# Side-chain changes in a minibinder against an actinomycete IPT/TIG domain

The starting design is an 87-residue helical minibinder that lies across strands and loops of an IPT/TIG domain-containing protein from Actinomycetes. All structures and binding effects described here come from computation and have not been tested experimentally.

Target sequence: MAPPVLTSVVPQQGARTGGTPVTLTGSGLGGATAVRFGTAPAASFTVVSATRIDAVAPAGNGTVHVTVSTPGGTSTQPVIFTYVTASLPSVTSVVPDRGPAAGGTPVTLTGSGLGGATAVRFGTAPAASFTVVSATRIDAVAPAGSPGPVAVTV

Starting binder: SKKEKLLKMIKEFLKLMKEIEKIGNKLLKMLSENVYEAMEIVYENFDENSEDAEEDVEDFEENFKETMKYMKEKIKKEKKKKKKKKR

Binder helix 2 runs from target V5 and T7, met by L27 and L31, past Q12, P78 and I80 to T82 and V84. On helix 3, N63 and T67 hydrogen-bond to target H65, Y70 rests on the target's T76–P78 loop, and D52 and D56 form salt bridges with target R16. Each mutant is built on the incumbent, the best design so far, and compared with it.

## 1. A38L

A38L is predicted to be tolerated, with no real gain. In helix 2, the alanine contacts target I80 and hydrogen-bonds through its backbone to Q12. Leucine loses that bond but packs against target Q12, I80, F81 and T82, while binder F60 reaches target T63. Binder I41 gives up Q12 and T82, suggesting that leucine largely takes over a neighbor's role. Alanine stays.

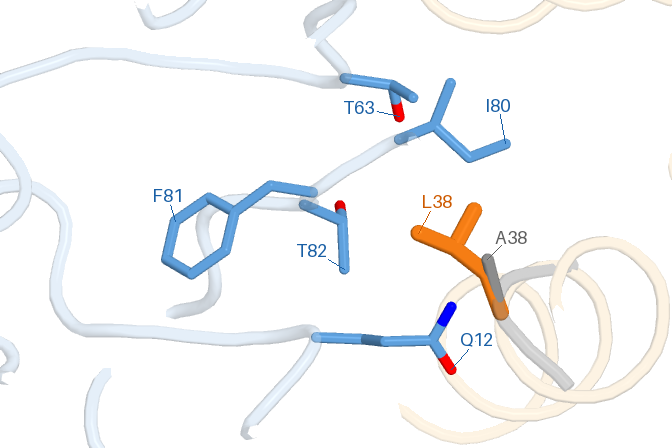
A38L near target Q12, I80, F81 and T82, with the old binder overlaid on the new pose; the old side chain is gray, the new one orange and target residues blue. Here and below, any dashes link polar atoms that lie close in one sampled model; the text counts only contacts that most of the models share.

## 2. I41R+F60I

The calculation strongly disfavors I41R+F60I. In the incumbent, I41 of helix 2 lies against target Q12, Q13 and T82, and F60 of helix 3 only grazes target T63. The mutant cannot be placed reliably, so its contacts are unknown. A long, charged arginine may suit the isoleucine's site poorly, but either change could be responsible. Both are dropped.

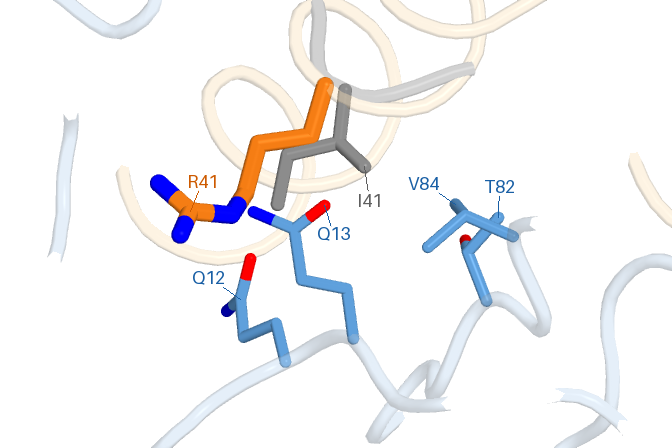
I41R near target Q12, Q13, T82 and V84, with the mutant overlaid on the earlier design's pose.

## 3. N63Y+Y70H

Computed binding goes down sharply with N63Y+Y70H. Tyrosine at binder position 63 trades the hydrogen bond to target H65 for one to the P78 backbone, and packs on H65, P78 and I80. The smaller histidine at 70 keeps target Q77 and P78 but loses T76. Binder L27 also leaves target T7, and the salt bridge from binder D56 to target R16 breaks. These distant losses suggest that the binder shifts, though neither change is isolated. Neither is kept.

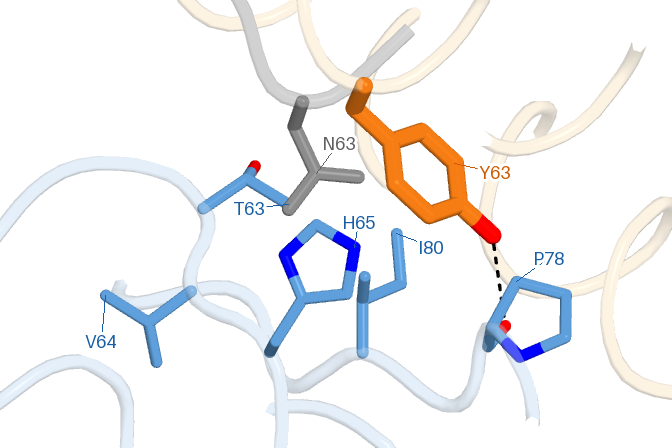
N63Y beside target T63, H65, P78 and I80.

## 4. D59N+N63Q

D59N+N63Q leaves computed binding about level. In helix 3, D59 only skirts target N61, G62 and T63, whereas the neutral asparagine hydrogen-bonds to the T63 backbone. Binder Q63 preserves the hydrogen bond to target H65 but loses the packing on H65 and I80. Gain and loss may cancel, and the incumbent stands.

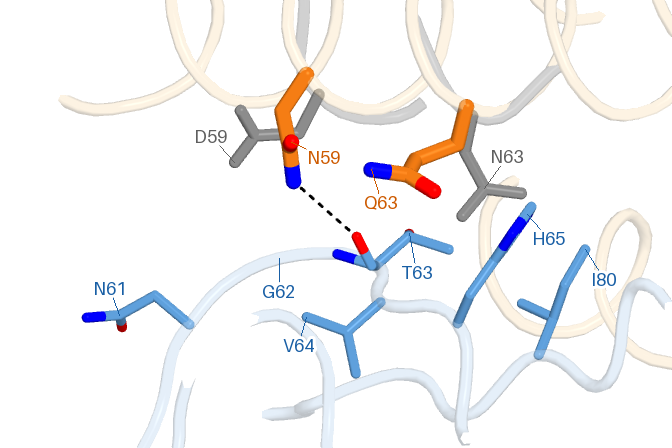
D59N and N63Q near target G62, T63, H65 and I80.

## 5. V42Y

V42Y is computed to be unfavorable. The helix 2 valine contacts target T82, and tyrosine extends to target T63 as well. Binder M30 gains target T7 and binder N63 bonds to target T63, but L27 and I41 lose their packing on T7 and T82, respectively. The ring probably disturbs the seating of the helix, so valine is retained.

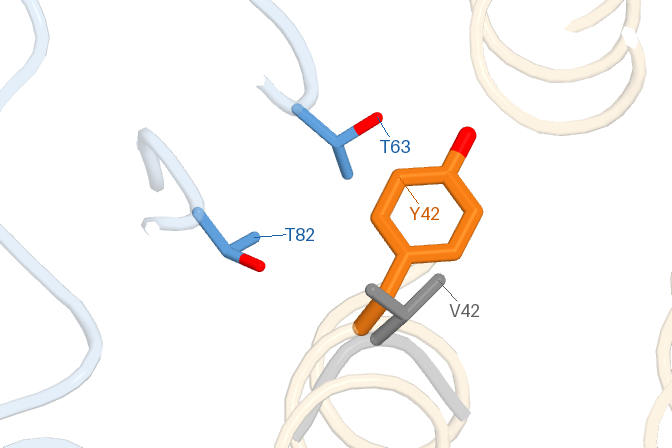
V42Y with target T63 and T82.

## 6. L31T

L31T is predicted to be damaging. Leucine spans target T7 and Q77, while the shorter, more polar threonine meets only P78. Binder L27 also loses target T7, and the A38 backbone loses its bond to target Q12. This part of helix 2 appears to need leucine's nonpolar reach, and the change is discarded.

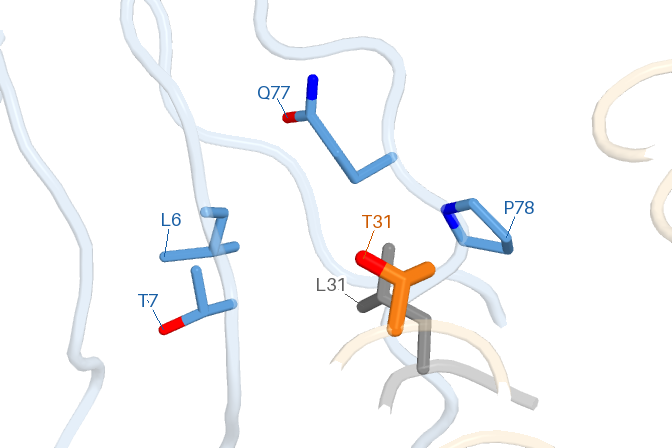
L31T among target L6, T7, Q77 and P78.

## 7. D59N+Y70W

D59N+Y70W is favored by the calculation. Binder N59 packs on target G62 and hydrogen-bonds to both the backbone and side chain of T63, which aspartate scarcely reached. Tryptophan preserves tyrosine's packing on target T76, Q77 and P78 and adds hydrogen bonding to the T76 backbone and side chain. Its broad ring and NH donor plausibly suit this loop, but the credit cannot be divided between the changes. The mutant becomes the incumbent.

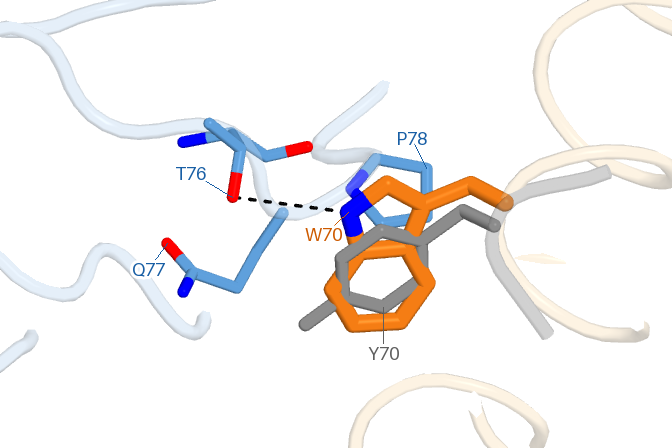
Y70W against target T76, Q77 and P78.

## 8. L31Y

With L31Y, computed binding falls steeply. Tyrosine retains leucine's contacts with target T7 and Q77, adds packing on L6 and hydrogen-bonds to the L6 backbone. Binder L27, however, loses target V5. The contacts alone do not explain so large a penalty. Since threonine also fares poorly here, the site may select for leucine's size and shape. L31 remains.

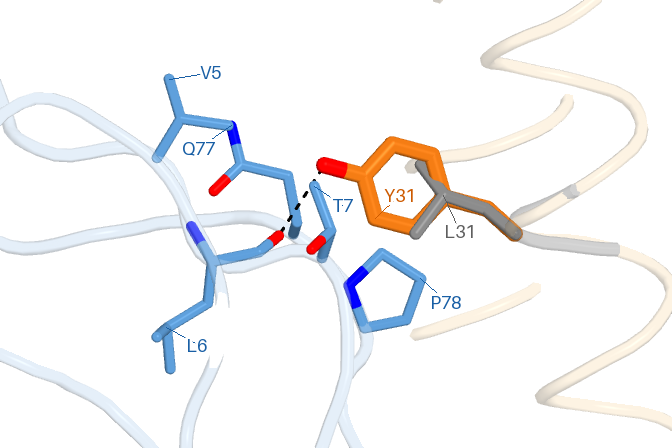
L31Y near target V5, L6, T7 and Q77, with the old binder overlaid on the new pose.

## 9. V35L

The calculation disfavors V35L. Valine sits against target P78 and I80, but leucine keeps only I80. Along helix 2, L27 gains target Q77, and L31 leaves T7 while picking up P78 and V79. Binder N34 loses its bond to the target T7 backbone, and V42 loses target T82. Leucine's shape seems to shift the helix, and valine is kept.

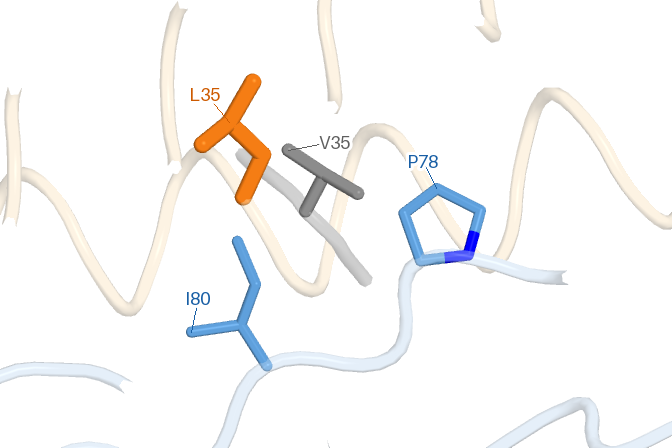
V35L beside target P78 and I80.

## 10. N63V

N63V is predicted to be advantageous. In the incumbent, this helix 3 asparagine contributes only a hydrogen bond to target H65. Valine gives that up and packs against target T63, H65 and I80. A compact nonpolar group apparently suits this patch better than an amide, consistent with the lack of gain in the mutants carrying glutamine or tyrosine. The new incumbent carries D59N+N63V+Y70W.

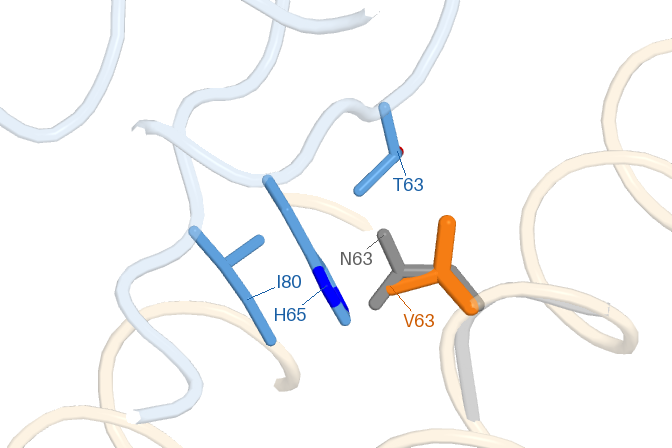
N63V against target T63, H65 and I80, with the old binder overlaid on the new pose.

## 11. V35F+T67S

V35F+T67S is predicted to be tolerated, without improvement. Phenylalanine maintains valine's contacts with target P78 and I80. Serine, like threonine, hydrogen-bonds to target H65 and touches P78. Binder E37 adds a bond to target Q12, and binder M71 reaches target P78. Bulk alone is therefore unlikely to explain the V35L result, and keeping contact with P78 may matter more. Neither change is adopted.

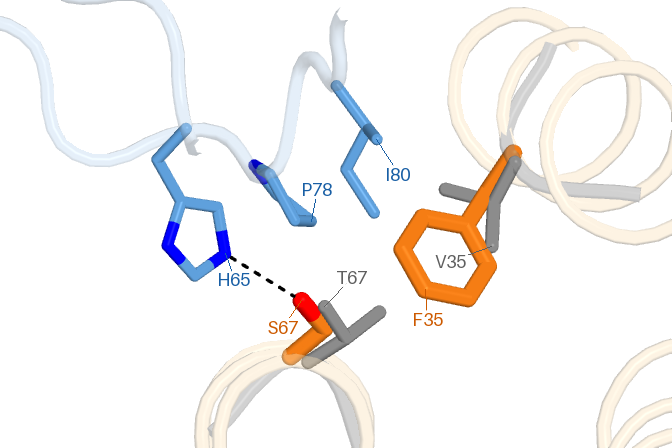
V35F and T67S around target H65, P78 and I80.

## 12. N59D+W70Y

Computed binding hardly moves with N59D+W70Y, which restores two starting residues while keeping V63. Aspartate loses the packing on target G62 and T63 and the bond to the T63 backbone. Tyrosine still covers target T76–P78 but no longer bonds to T76, and binder F60 leaves target T63. These losses do not account for the level outcome, and the earlier benefit of the pair may be smaller once V63 is present. The incumbent keeps N59 and W70.

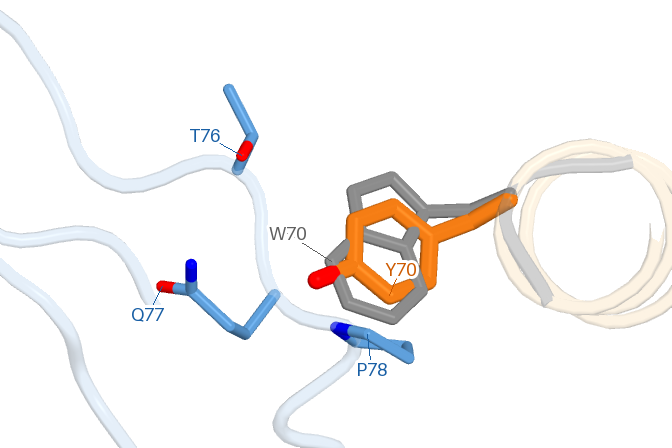
W70Y at target T76, Q77 and P78.

## 13. M30L+E44Q

M30L+E44Q is computed to be highly unfavorable. In helix 2, M30 only brushes target T7, whereas leucine packs on T7, Q77 and P78. Binder L27 loses T7, and L31 loses both T7 and Q77. New contacts from binder E33, N34 and D52 to target Q12, V79 and R16, respectively, suggest a shifted pose. Position 44 makes no lasting target contact in either form, so displacement by L30 is the likelier cause, though it is not isolated. Both changes are set aside.

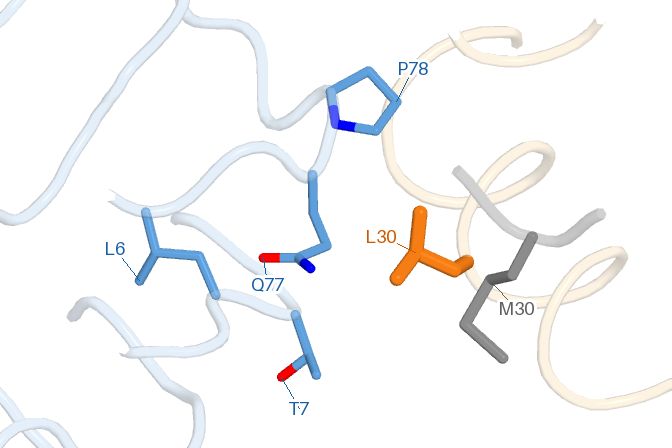
M30L near target T7, Q77 and P78.

## 14. N34Y+E37Q

N34Y+E37Q is predicted to be severely damaging. Tyrosine loses asparagine's hydrogen bond to the target T7 backbone, instead bonding to the V9 and I80 backbones and packing on S8, V9, Q12 and V79. Its own backbone still bonds to Q12. Binder Q37 nearly loses the Q12 contact that glutamate made, and binder V35 leaves target I80. The ring may wedge helix 2 out of position, but the two changes cannot be separated. The incumbent is unchanged.

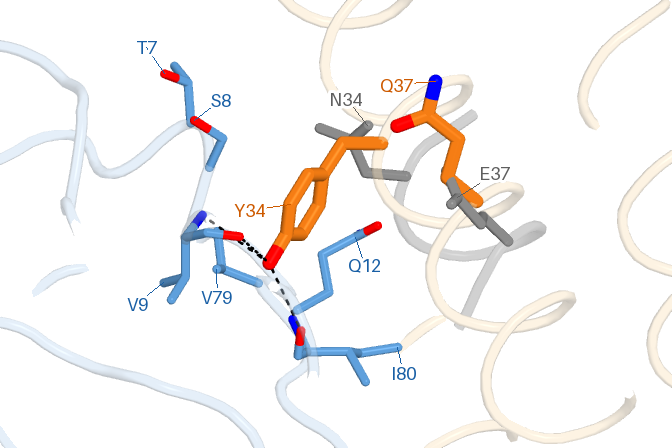
N34Y and E37Q near target T7, S8, V9, Q12, V79 and I80.

## 15. E66K

E66K has no appreciable effect on computed binding. Glutamate and lysine alike make only glancing contact with target H65, so the charge at this helix 3 position seems to matter little. Glutamate stays.

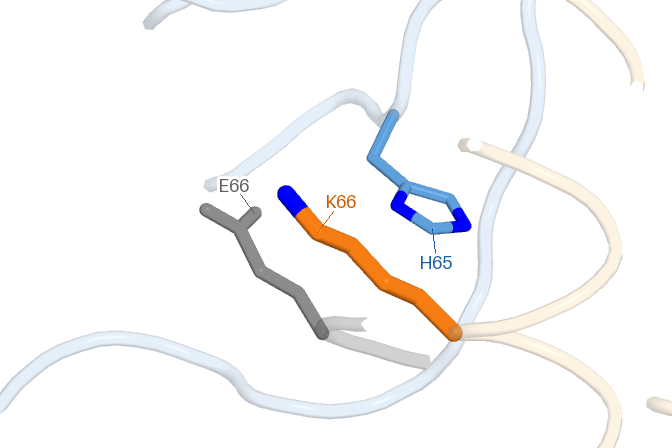
E66K beside target H65.

## The resulting design and the target's preferences

The best design carries D59N+N63V+Y70W, all in helix 3, and is predicted to bind far better than the start. Its interface is modeled with confidence, although the starting salt bridges to target R16 no longer appear.

Final binder: SKKEKLLKMIKEFLKLMKEIEKIGNKLLKMLSENVYEAMEIVYENFDENSEDAEEDVENFEEVFKETMKWMKEKIKKEKKKKKKKKR

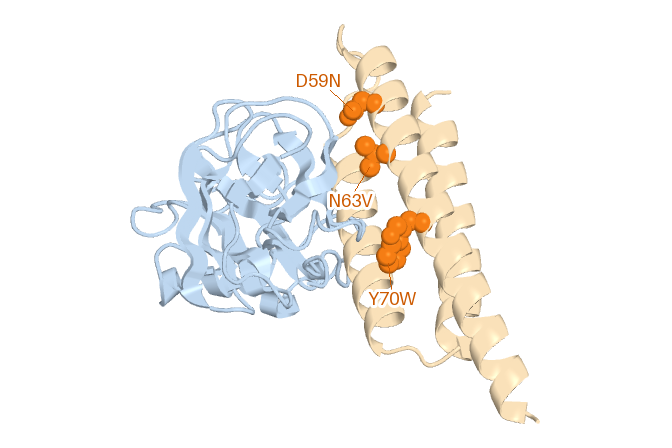
The whole final complex, with the target pale blue, the binder pale orange and the side chains that differ from the start as orange spheres.

On helix 2, the predictions favor keeping the existing fit: leucines at 27 and 31 over target V5, T7 and Q77, asparagine at 34 bonding to the T7 backbone, and a nonpolar residue at 35 that reaches both P78 and I80. Binder I41 and V42 continue the packing toward target T82, and position 38 accepts alanine or leucine.

On helix 3, they favor a compact nonpolar valine at 63 against target T63, H65 and I80, the only improvement traced to a single change. Position 67 offers a small hydroxyl side chain to target H65, and position 70 a large aromatic ring to the T76–P78 loop. N59 and W70 add hydrogen bonds, but their joint predicted benefit is not evident alongside V63.

The predictions argue against threonine or tyrosine at 31, leucine at 35 and tyrosine at 42, as well as the pairs I41R+F60I, N63Y+Y70H, M30L+E44Q and N34Y+E37Q. In these models, extra contacts at one position generally fail to pay when they pull neighboring residues off the target, especially around T7.